# Nanobody swaps against an SRPBCC domain protein

The target is an SRPBCC domain-containing protein from Prosthecochloris.

Target sequence: MKEIRTGITIHAPRDRVWEVLTDFSRYGEWNPLIPSVTGELAVGNRLQIHIRFPLLPAMPLETVVASLVPEEQFSWRGRLVSGQVAEGVHFFELRPESDNETTFVNRELFGGVATATMIWPLQQALAEGYRRMNRALKEYIESGSCFL

Starting nanobody, numbered sequentially along the chain: EVQLLESGGGLVQAGDSLRLSCAASGRTISEYSMGWFRQAPGKEREFVAAISPDGGSTYYADSVKGRFTISRDNAKNTVYLQMNSLKPEDTAIYYCAAVLGELGGGEMEPDEVLYWGQGTQVTVSS

The two are predicted to dock like this:
Amino acid sequence: MKEIRTGITIHAPRDRVWEVLTDFSRYGEWNPLIPSVTGELAVGNRLQIHIRFPLLPAMPLETVVASLVPEEQFSWRGRLVSGQVAEGVHFFELRPESDNETTFVNRELFGGVATATMIWPLQQALAEGYRRMNRALKEYIESGSCFL
Amino acid sequence: EVQLLESGGGLVQAGDSLRLSCAASGRTISEYSMGWFRQAPGKEREFVAAISPDGGSTYYADSVKGRFTISRDNAKNTVYLQMNSLKPEDTAIYYCAAVLGELGGGEMEPDEVLYWGQGTQVTVSS
Repeated sequence: MKEIRTGITIHAPRDRVWEVLTDFSRYGEWNPLIPSVTGELAVGNRLQIHIRFPLLPAMPLETVVASLVPEEQFSWRGRLVSGQVAEGVHFFELRPESDNETTFVNRELFGGVATATMIWPLQQALAEGYRRMNRALKEYIESGSCFL
Repeated sequence: EVQLLESGGGLVQAGDSLRLSCAASGRTISEYSMGWFRQAPGKEREFVAAISPDGGSTYYADSVKGRFTISRDNAKNTVYLQMNSLKPEDTAIYYCAAVLGELGGGEMEPDEVLYWGQGTQVTVSS
């Protein structure tokens, strides 16, 4: 299995970061990696997402919610190419650092032999995409734009 | 929590070499990308070098490429910056920095840094 892990500290309480992170209706306002998510966040539900990694074509994906622990993490499983070539579980995790500081961990776990061959050439673009989302979430919350 | 303590700064002549160390405590650095920033008087803090969690990838600012080498020893929980062919424009306070996870072929950004060191002064006289 191959993991790509990134993270950022946001000066906000965990419940505030969670509220923004789970409000899919507003993703288009701030999220450069995942500009849209349609569907309800509940384990087993299908979500329709659009994803935009640097230097890669924007693409729609269907995902299935794999886990949900309120204010701690949620994850979804998706296939990165058509059919049976590559599969990933994307985790969105929060670690409380203090009353007003939360670390957001943005990571994806890729499975399968073909996944390793295909993901390694894309690793830098994937990681940069996650980092762009992390910085955008931080800016959106800390600037107060999430209240507008 | 990770605490970072830099050492090895000092006053040197142009052309000299200097090796900075950053000792981490509180938690192992094995899951972190580690890096160095510097801040000259009157300037903003700027990226110098970074190294991935497993040490497999390194990144350098253009101004230091070929002269500086970043390395890490995860067993000693320590990061190093070897600075060769020092110039007066390298004069700055050097800060160790930790970011969670990978850097995707880019420089470490200051707003991604989870933990900063206190800094160590490097002065290069002409």

All structures and outcomes here are computer predictions of binding, and none has been measured.

## Step 1: G101N, E102N and L103V

With G101N, E102N and L103V in the nanobody's CDR3 loop, predicted binding is far stronger than for the starting design. Gly101 only grazes the target, whereas Asn101 rests on the target's Thr6 and hydrogen-bonds to the backbone of Gly7. Asn102 keeps the backbone pairing that Glu102 has with the target's Arg5, adds hydrogen bonds to the backbone of Glu3 and Arg5, and lies against Ile4 and Arg5. Asparagine's short amide is well suited to the exposed peptide groups of a strand.

The pose shifts too. Leu103 leans on the target's helical Arg131, but Val103 settles between Ile4 on the strand and Gln123, Gln124 and Ala127 in a helix. The binder's Leu100 exchanges its contacts with Gly7 for a hydrogen bond to Arg5. No single swap can take the credit, and all three are carried forward.

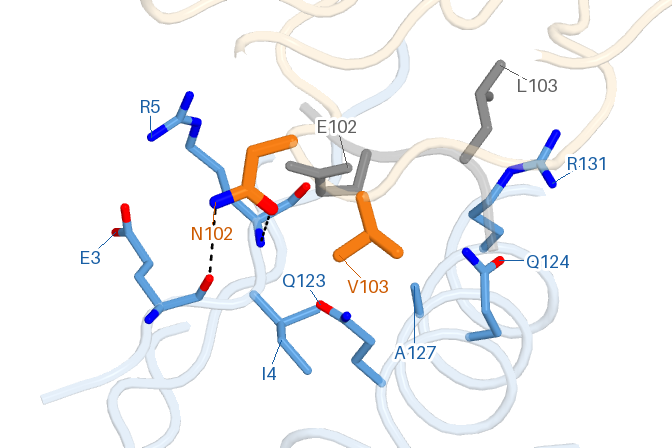
E102N and L103V are shown with old side chains in gray, new ones in orange, and target residues including Glu3, Ile4, Arg5 and Ala127 in blue. Dashes in these pictures mark polar contacts in a single prediction; a bond that most other predictions lack is treated as absent in the text.

## Step 2: V99T, L100F, N102E and V103L

Combining V99T, L100F, N102E and V103L makes predicted binding much weaker than for the best design so far. The model finds no reliable placement, so the new contacts are unknown. The binder's Val99 has no lasting contact to lose, but Asn102 and Val103 both sit closely against the target's Ile4. Restoring their longer predecessors may spoil that fit, although the larger ring at position 100 could also matter. None is kept.

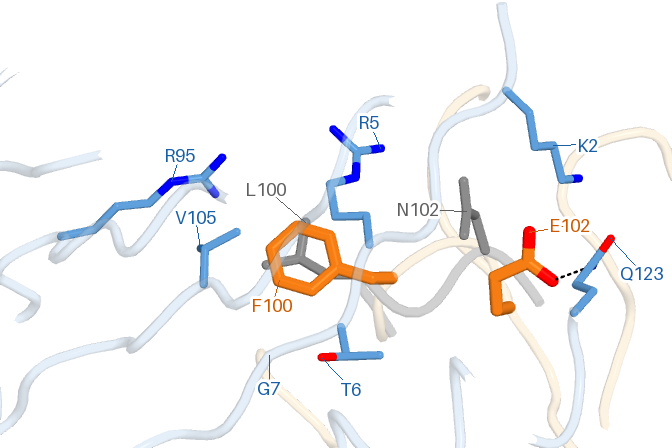
N102E and L100F are shown near the target's Arg5, Thr6, Gly7 and Arg95.

## Step 3: N102R

N102R alone weakens predicted binding sharply, and the nanobody no longer has a dependable pose. The binder's Asn102 reaches the backbone of the target's Glu3 and Arg5 at short range. Arginine is probably too long to copy that arrangement, and it brings a positive charge close to Arg5. Asn102 stays.

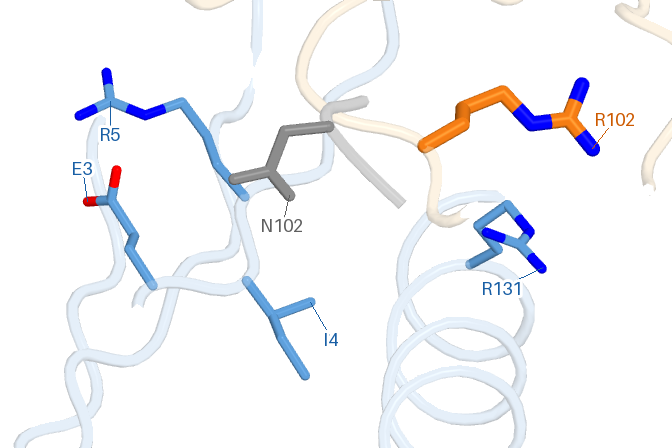
N102R is shown beside the target's Glu3, Ile4, Arg5 and Arg131.

## Step 4: N102S

Predicted binding is stronger with N102S. The binder's Ser102 gives up asparagine's contacts with the target's Glu3 and Ile4, but it still pairs with the backbone of Arg5, hydrogen-bonds to it and lies against the residue. Nearby, the binder's Leu100 loses its hydrogen bond to Arg5 and instead nestles against Arg5 and Thr6.

The contacts do not readily explain the gain, though they suggest that a small hydroxyl can do the essential job of the amide. This becomes the best design so far.

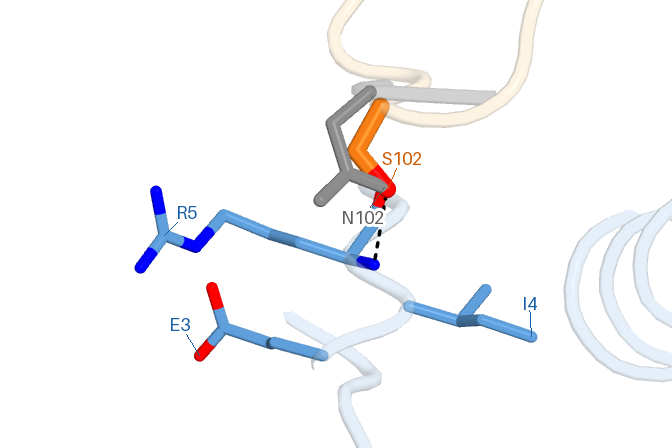
N102S is shown along the target's Glu3, Ile4 and Arg5.

## Step 5: E31D, V103H, D111W and L114W

The set E31D, V103H, D111W and L114W gives far weaker predicted binding, with no trustworthy pose. In the best design so far, the binder's Glu31 has no stable contact, Asp111 rests on the target's Lys138, and Leu114 just brushes Gly7, Ile8, Thr9 and Thr103. Histidine puts a polar ring into Val103's niche by the target's Ile4 and Ala127, while the tryptophans add considerable bulk. Crowding is plausible, but its source cannot be isolated. The set is dropped.

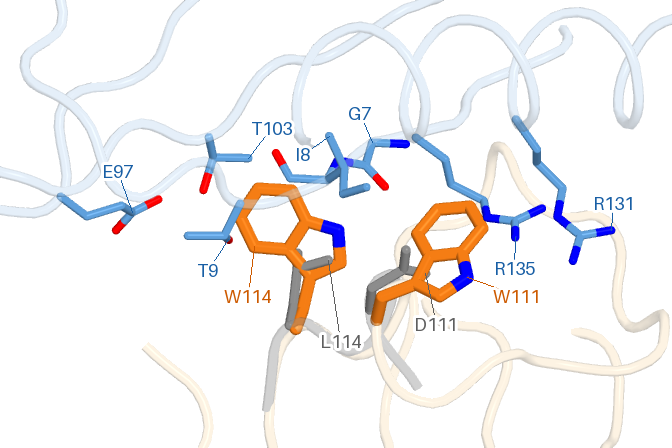
L114W and D111W, with the variant laid onto the earlier design's pose, are shown near the target's Ile8, Thr9, Arg131 and Arg135.

## Step 6: S102N, G104L, E109D and I114 from L114I

Together, S102N, G104L, E109D and L114I strengthen predicted binding. The binder's Asn102 recovers its contacts with the target's Glu3 and Ile4, and Ile114 packs against the target's Ile8, which Leu114 hardly reaches. Leu104 keeps the backbone hydrogen bond that glycine makes to the target's Gln124, with no evident role for its side chain. The shorter Asp109 largely withdraws from the target's Arg135.

Since asparagine does less well than serine in the direct comparison, the gain may come from the other swaps or from the combination. The new hydrophobic contact at position 114 is one candidate. All four are carried forward.

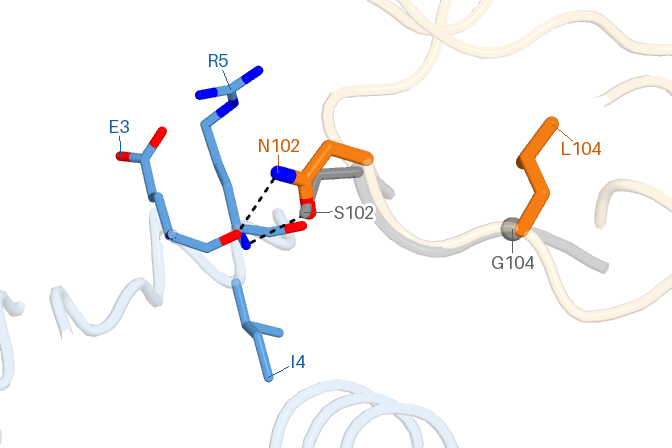
S102N and G104L are shown with the target's Glu3, Ile4 and Arg5.

## Step 7: N102E

On its own, N102E leads to weaker predicted binding. The binder's Glu102 still pairs with the backbone of the target's Arg5 and rests against that residue, but the side-chain hydrogen bonds disappear, and both it and Val103 lose touch with the target's Ile4. A carboxylate cannot donate a hydrogen bond to a backbone carbonyl, as asparagine and serine can. With arginine also unfavorable, the position appears to prefer a short, neutral, polar group. Asn102 is retained.

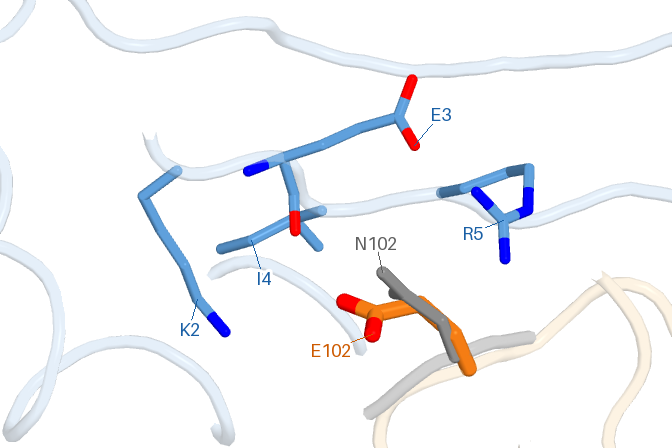
N102E is shown next to the target's Lys2, Glu3, Ile4 and Arg5.

## Step 8: N101G

Reverting position 101 with N101G weakens predicted binding. The binder's Asn101 spans strand and helix, touching the target's Thr6 and Arg131 while hydrogen-bonding to the backbone of Gly7. Glycine merely skims Arg5 and Thr6. Losing that bridge, perhaps along with some loop rigidity, probably accounts for the decline. Asn101 remains.

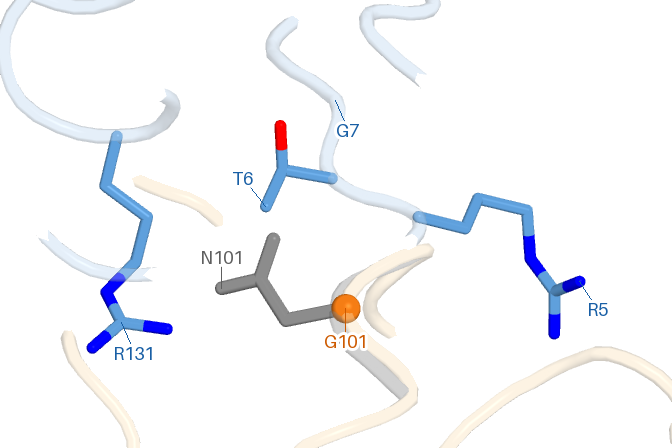
N101G is shown with the target's Arg5, Thr6, Gly7 and Arg131.

## Step 9: Y115R

Y115R leaves predicted binding about the same. The binder's Tyr115 lies against the target's Glu97 and hydrogen-bonds to it, whereas Arg115 makes no lasting contact despite its complementary charge. Meanwhile the binder's Glu1 forms a salt bridge with the target's Arg95, though it also approaches the like-charged Glu97. Either this offsets the loss or the tyrosine contributes little. With no gain, Tyr115 stays.

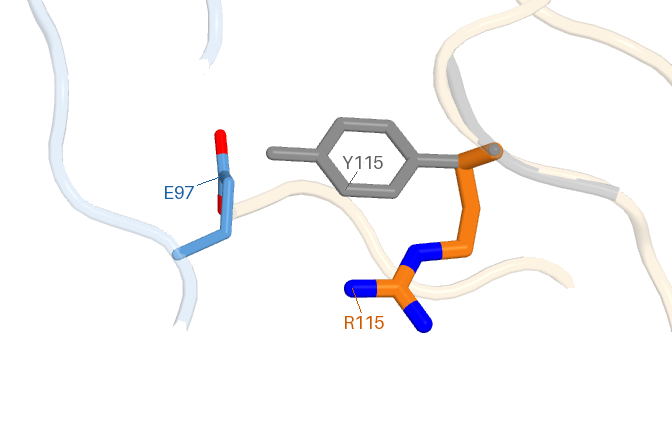
Y115R is shown with the target's Glu97.

## Step 10: N102E, E112D and I114L

Predicted binding is far weaker when N102E, E112D and I114L come together, and the model cannot place the binder with confidence. Glu102 is already unfavorable alone. The binder's Glu112 forms salt bridges with the target's Arg131 and Arg135, which a shorter aspartate may struggle to reach, and leucine may loosen Ile114's contact with the target's Ile8. These possible costs cannot be separated, and the best design so far is unchanged.

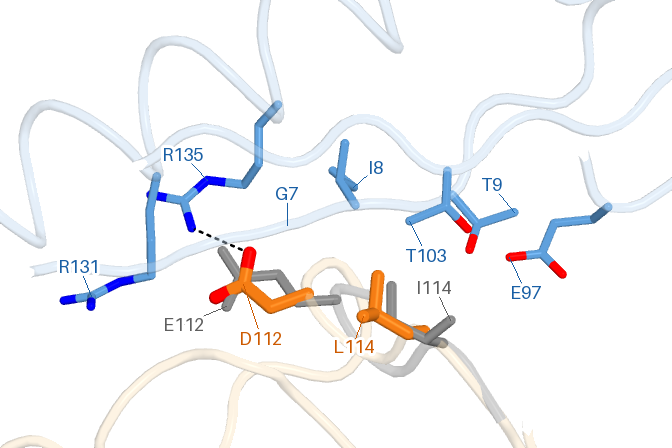
I114L and E112D are shown near the target's Ile8, Thr9, Arg131 and Arg135.

## Step 11: N101G, V103L and I114L

N101G, V103L and I114L produce much weaker predicted binding and no credible pose. Removing the binder's Asn101 is costly by itself, but the fall here is larger, which suggests that one or both leucines add to it. Valine and isoleucine branch close to the backbone, and leucine's different shape may fit less well against the target's Ile4 and Ile8. The swaps are discarded.

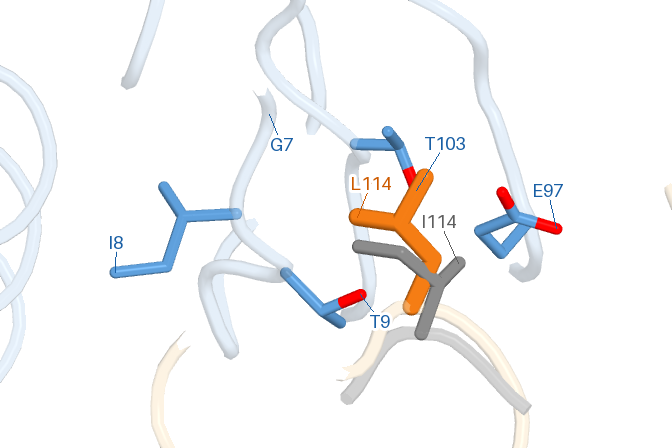
I114L is shown beside the target's Gly7, Ile8, Thr9 and Thr103.

## Step 12: L100V

With L100V, predicted binding becomes weaker. The binder's Val100 keeps leucine's backbone hydrogen bond to the target's Arg5 and extends its packing from Gly7 to Arg5 and Thr6. Elsewhere, however, the binder loses Asn101's contact with Arg131, Ile114's contact with Ile8 and Tyr115's hydrogen bond to Glu97. The smaller residue may seat the loop differently, at its neighbors' expense. Leu100 is kept.

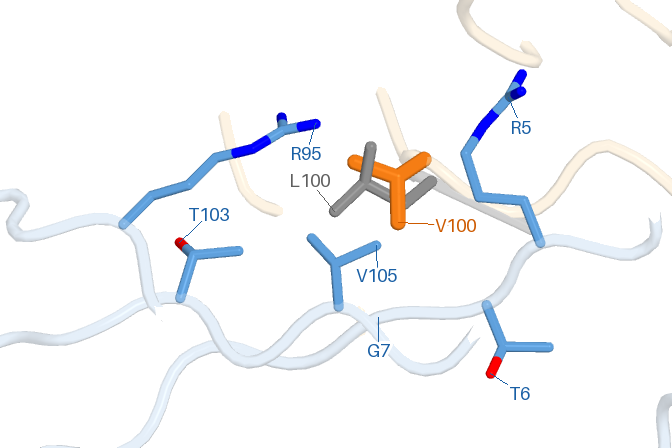
L100V is shown against the target's Arg5, Thr6, Gly7 and Val105.

## Step 13: L100Y

Introducing L100Y yields weaker predicted binding. The binder's Tyr100 covers much more of the target than leucine does, spreading over Arg5, Thr6, Gly7, Arg95, Thr103 and Val105 and hydrogen-bonding to Arg95. Yet the binder's Asn101 again leaves the target's Arg131, and Tyr115 parts from Glu97. As with valine, a richer local interface seems to come with a poorer fit for the whole loop, so leucine stays.

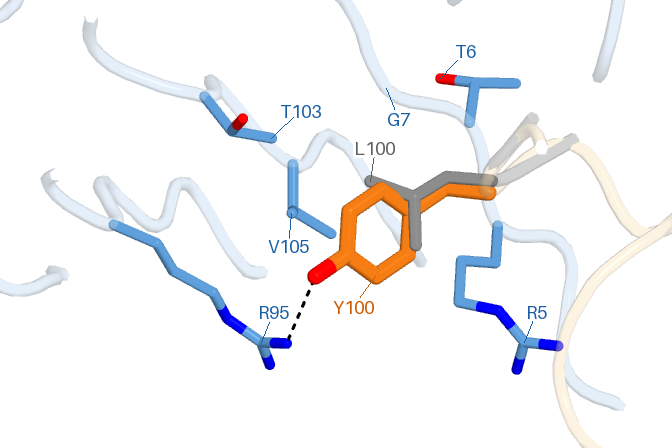
L100Y is shown among the target's Arg5, Gly7, Arg95, Thr103 and Val105.

## Step 14: E31T, L100F, V103G and E112D

For E31T, L100F, V103G and E112D, predicted binding is far weaker, and the pose is too uncertain to read. Threonine removes the charge that the binder's Glu31, in CDR1, pairs with the target's Arg95. Glycine empties Val103's niche, aspartate shortens the reach toward the target's Arg131 and Arg135, and phenylalanine may disturb the loop as tyrosine seems to. Any of these could contribute, and none is carried forward.

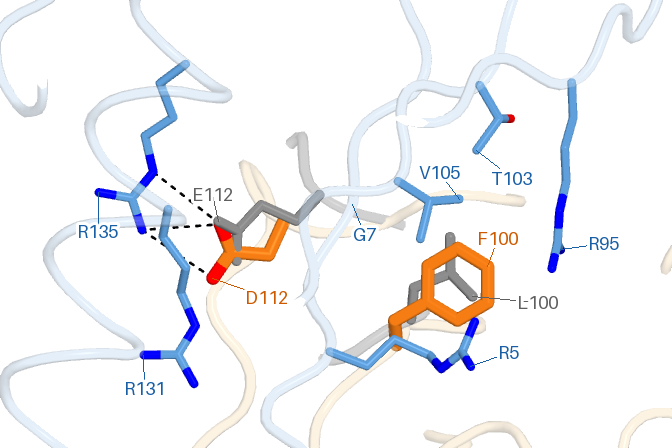
L100F and E112D are shown with the target's Arg5, Arg95, Arg131 and Arg135.

## Step 15: N101F, N102E, L104G and I114L

Making N101F, N102E, L104G and I114L results in much weaker predicted binding. The binder's Phe101 still touches the target's Thr6 and Arg131 and now pairs with the backbone of Arg5, but its ring cannot supply the hydrogen bond to Gly7. Glu102 leaves the strand and only brushes the target's Gln123, Gly104 loses the hydrogen bond to Gln124, and Val103 separates from Ile4. Leu114 gains contact with the target's Gly7 and Thr103, evidently without making up the loss. The loop appears to slip out of register along the strand, and the set is not kept.

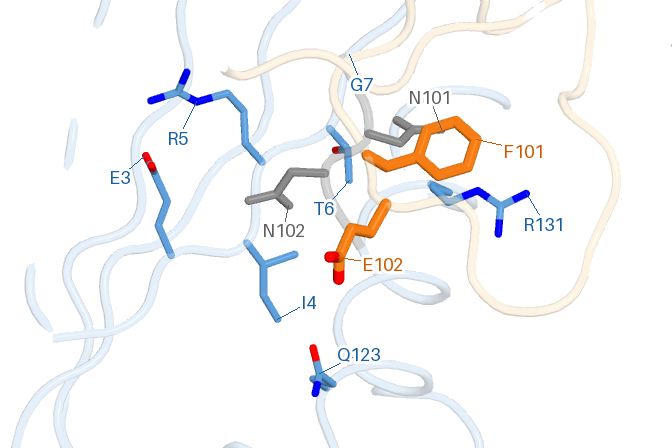
N101F and N102E are shown near the target's Arg5, Thr6, Gly7, Gln123 and Arg131.

## The overall best design

The design from step 6 is the best overall, with a confidently modelled interface and far stronger predicted binding than the start. It carries G101N, E102N, L103V, G104L, E109D and L114I.

Final sequence: EVQLLESGGGLVQAGDSLRLSCAASGRTISEYSMGWFRQAPGKEREFVAAISPDGGSTYYADSVKGRFTISRDNAKNTVYLQMNSLKPEDTAIYYCAAVLNNVLGGEMDPDEVIYWGQGTQVTVSS

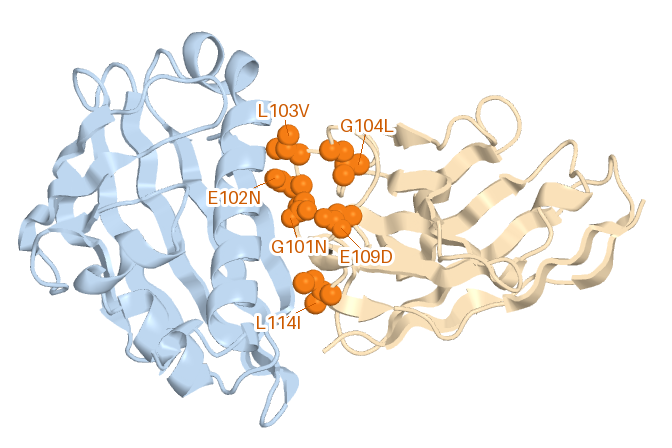
The whole final complex is shown with the target in pale blue, the binder in pale orange and the side chains that differ from the start as orange spheres.

## What this target wants from a binder

The predictions favor a CDR3 that follows the target's strand from Glu3 to Ile8 while touching the neighboring helical surface. Single swaps give the firmest guidance: leucine over valine or tyrosine at binder position 100, asparagine over glycine at 101, and a short, neutral hydrogen-bond donor, serine or asparagine, at 102.

Less directly, they favor a compact valine at binder position 103 between the target's Ile4 and Ala127, isoleucine at 114 against Ile8, and a backbone at 104 that reaches Gln124. The binder's Glu112 supplies a long acidic side chain for the target's Arg131 and Arg135, and Glu31 does the same for Arg95, although neither is tested alone. Position 115 appears more tolerant.

The predictions argue against a long, charged residue at binder position 102, against stripping the side chain from 101, and against buying extra contact at 100 when the rest of the loop loses its hold.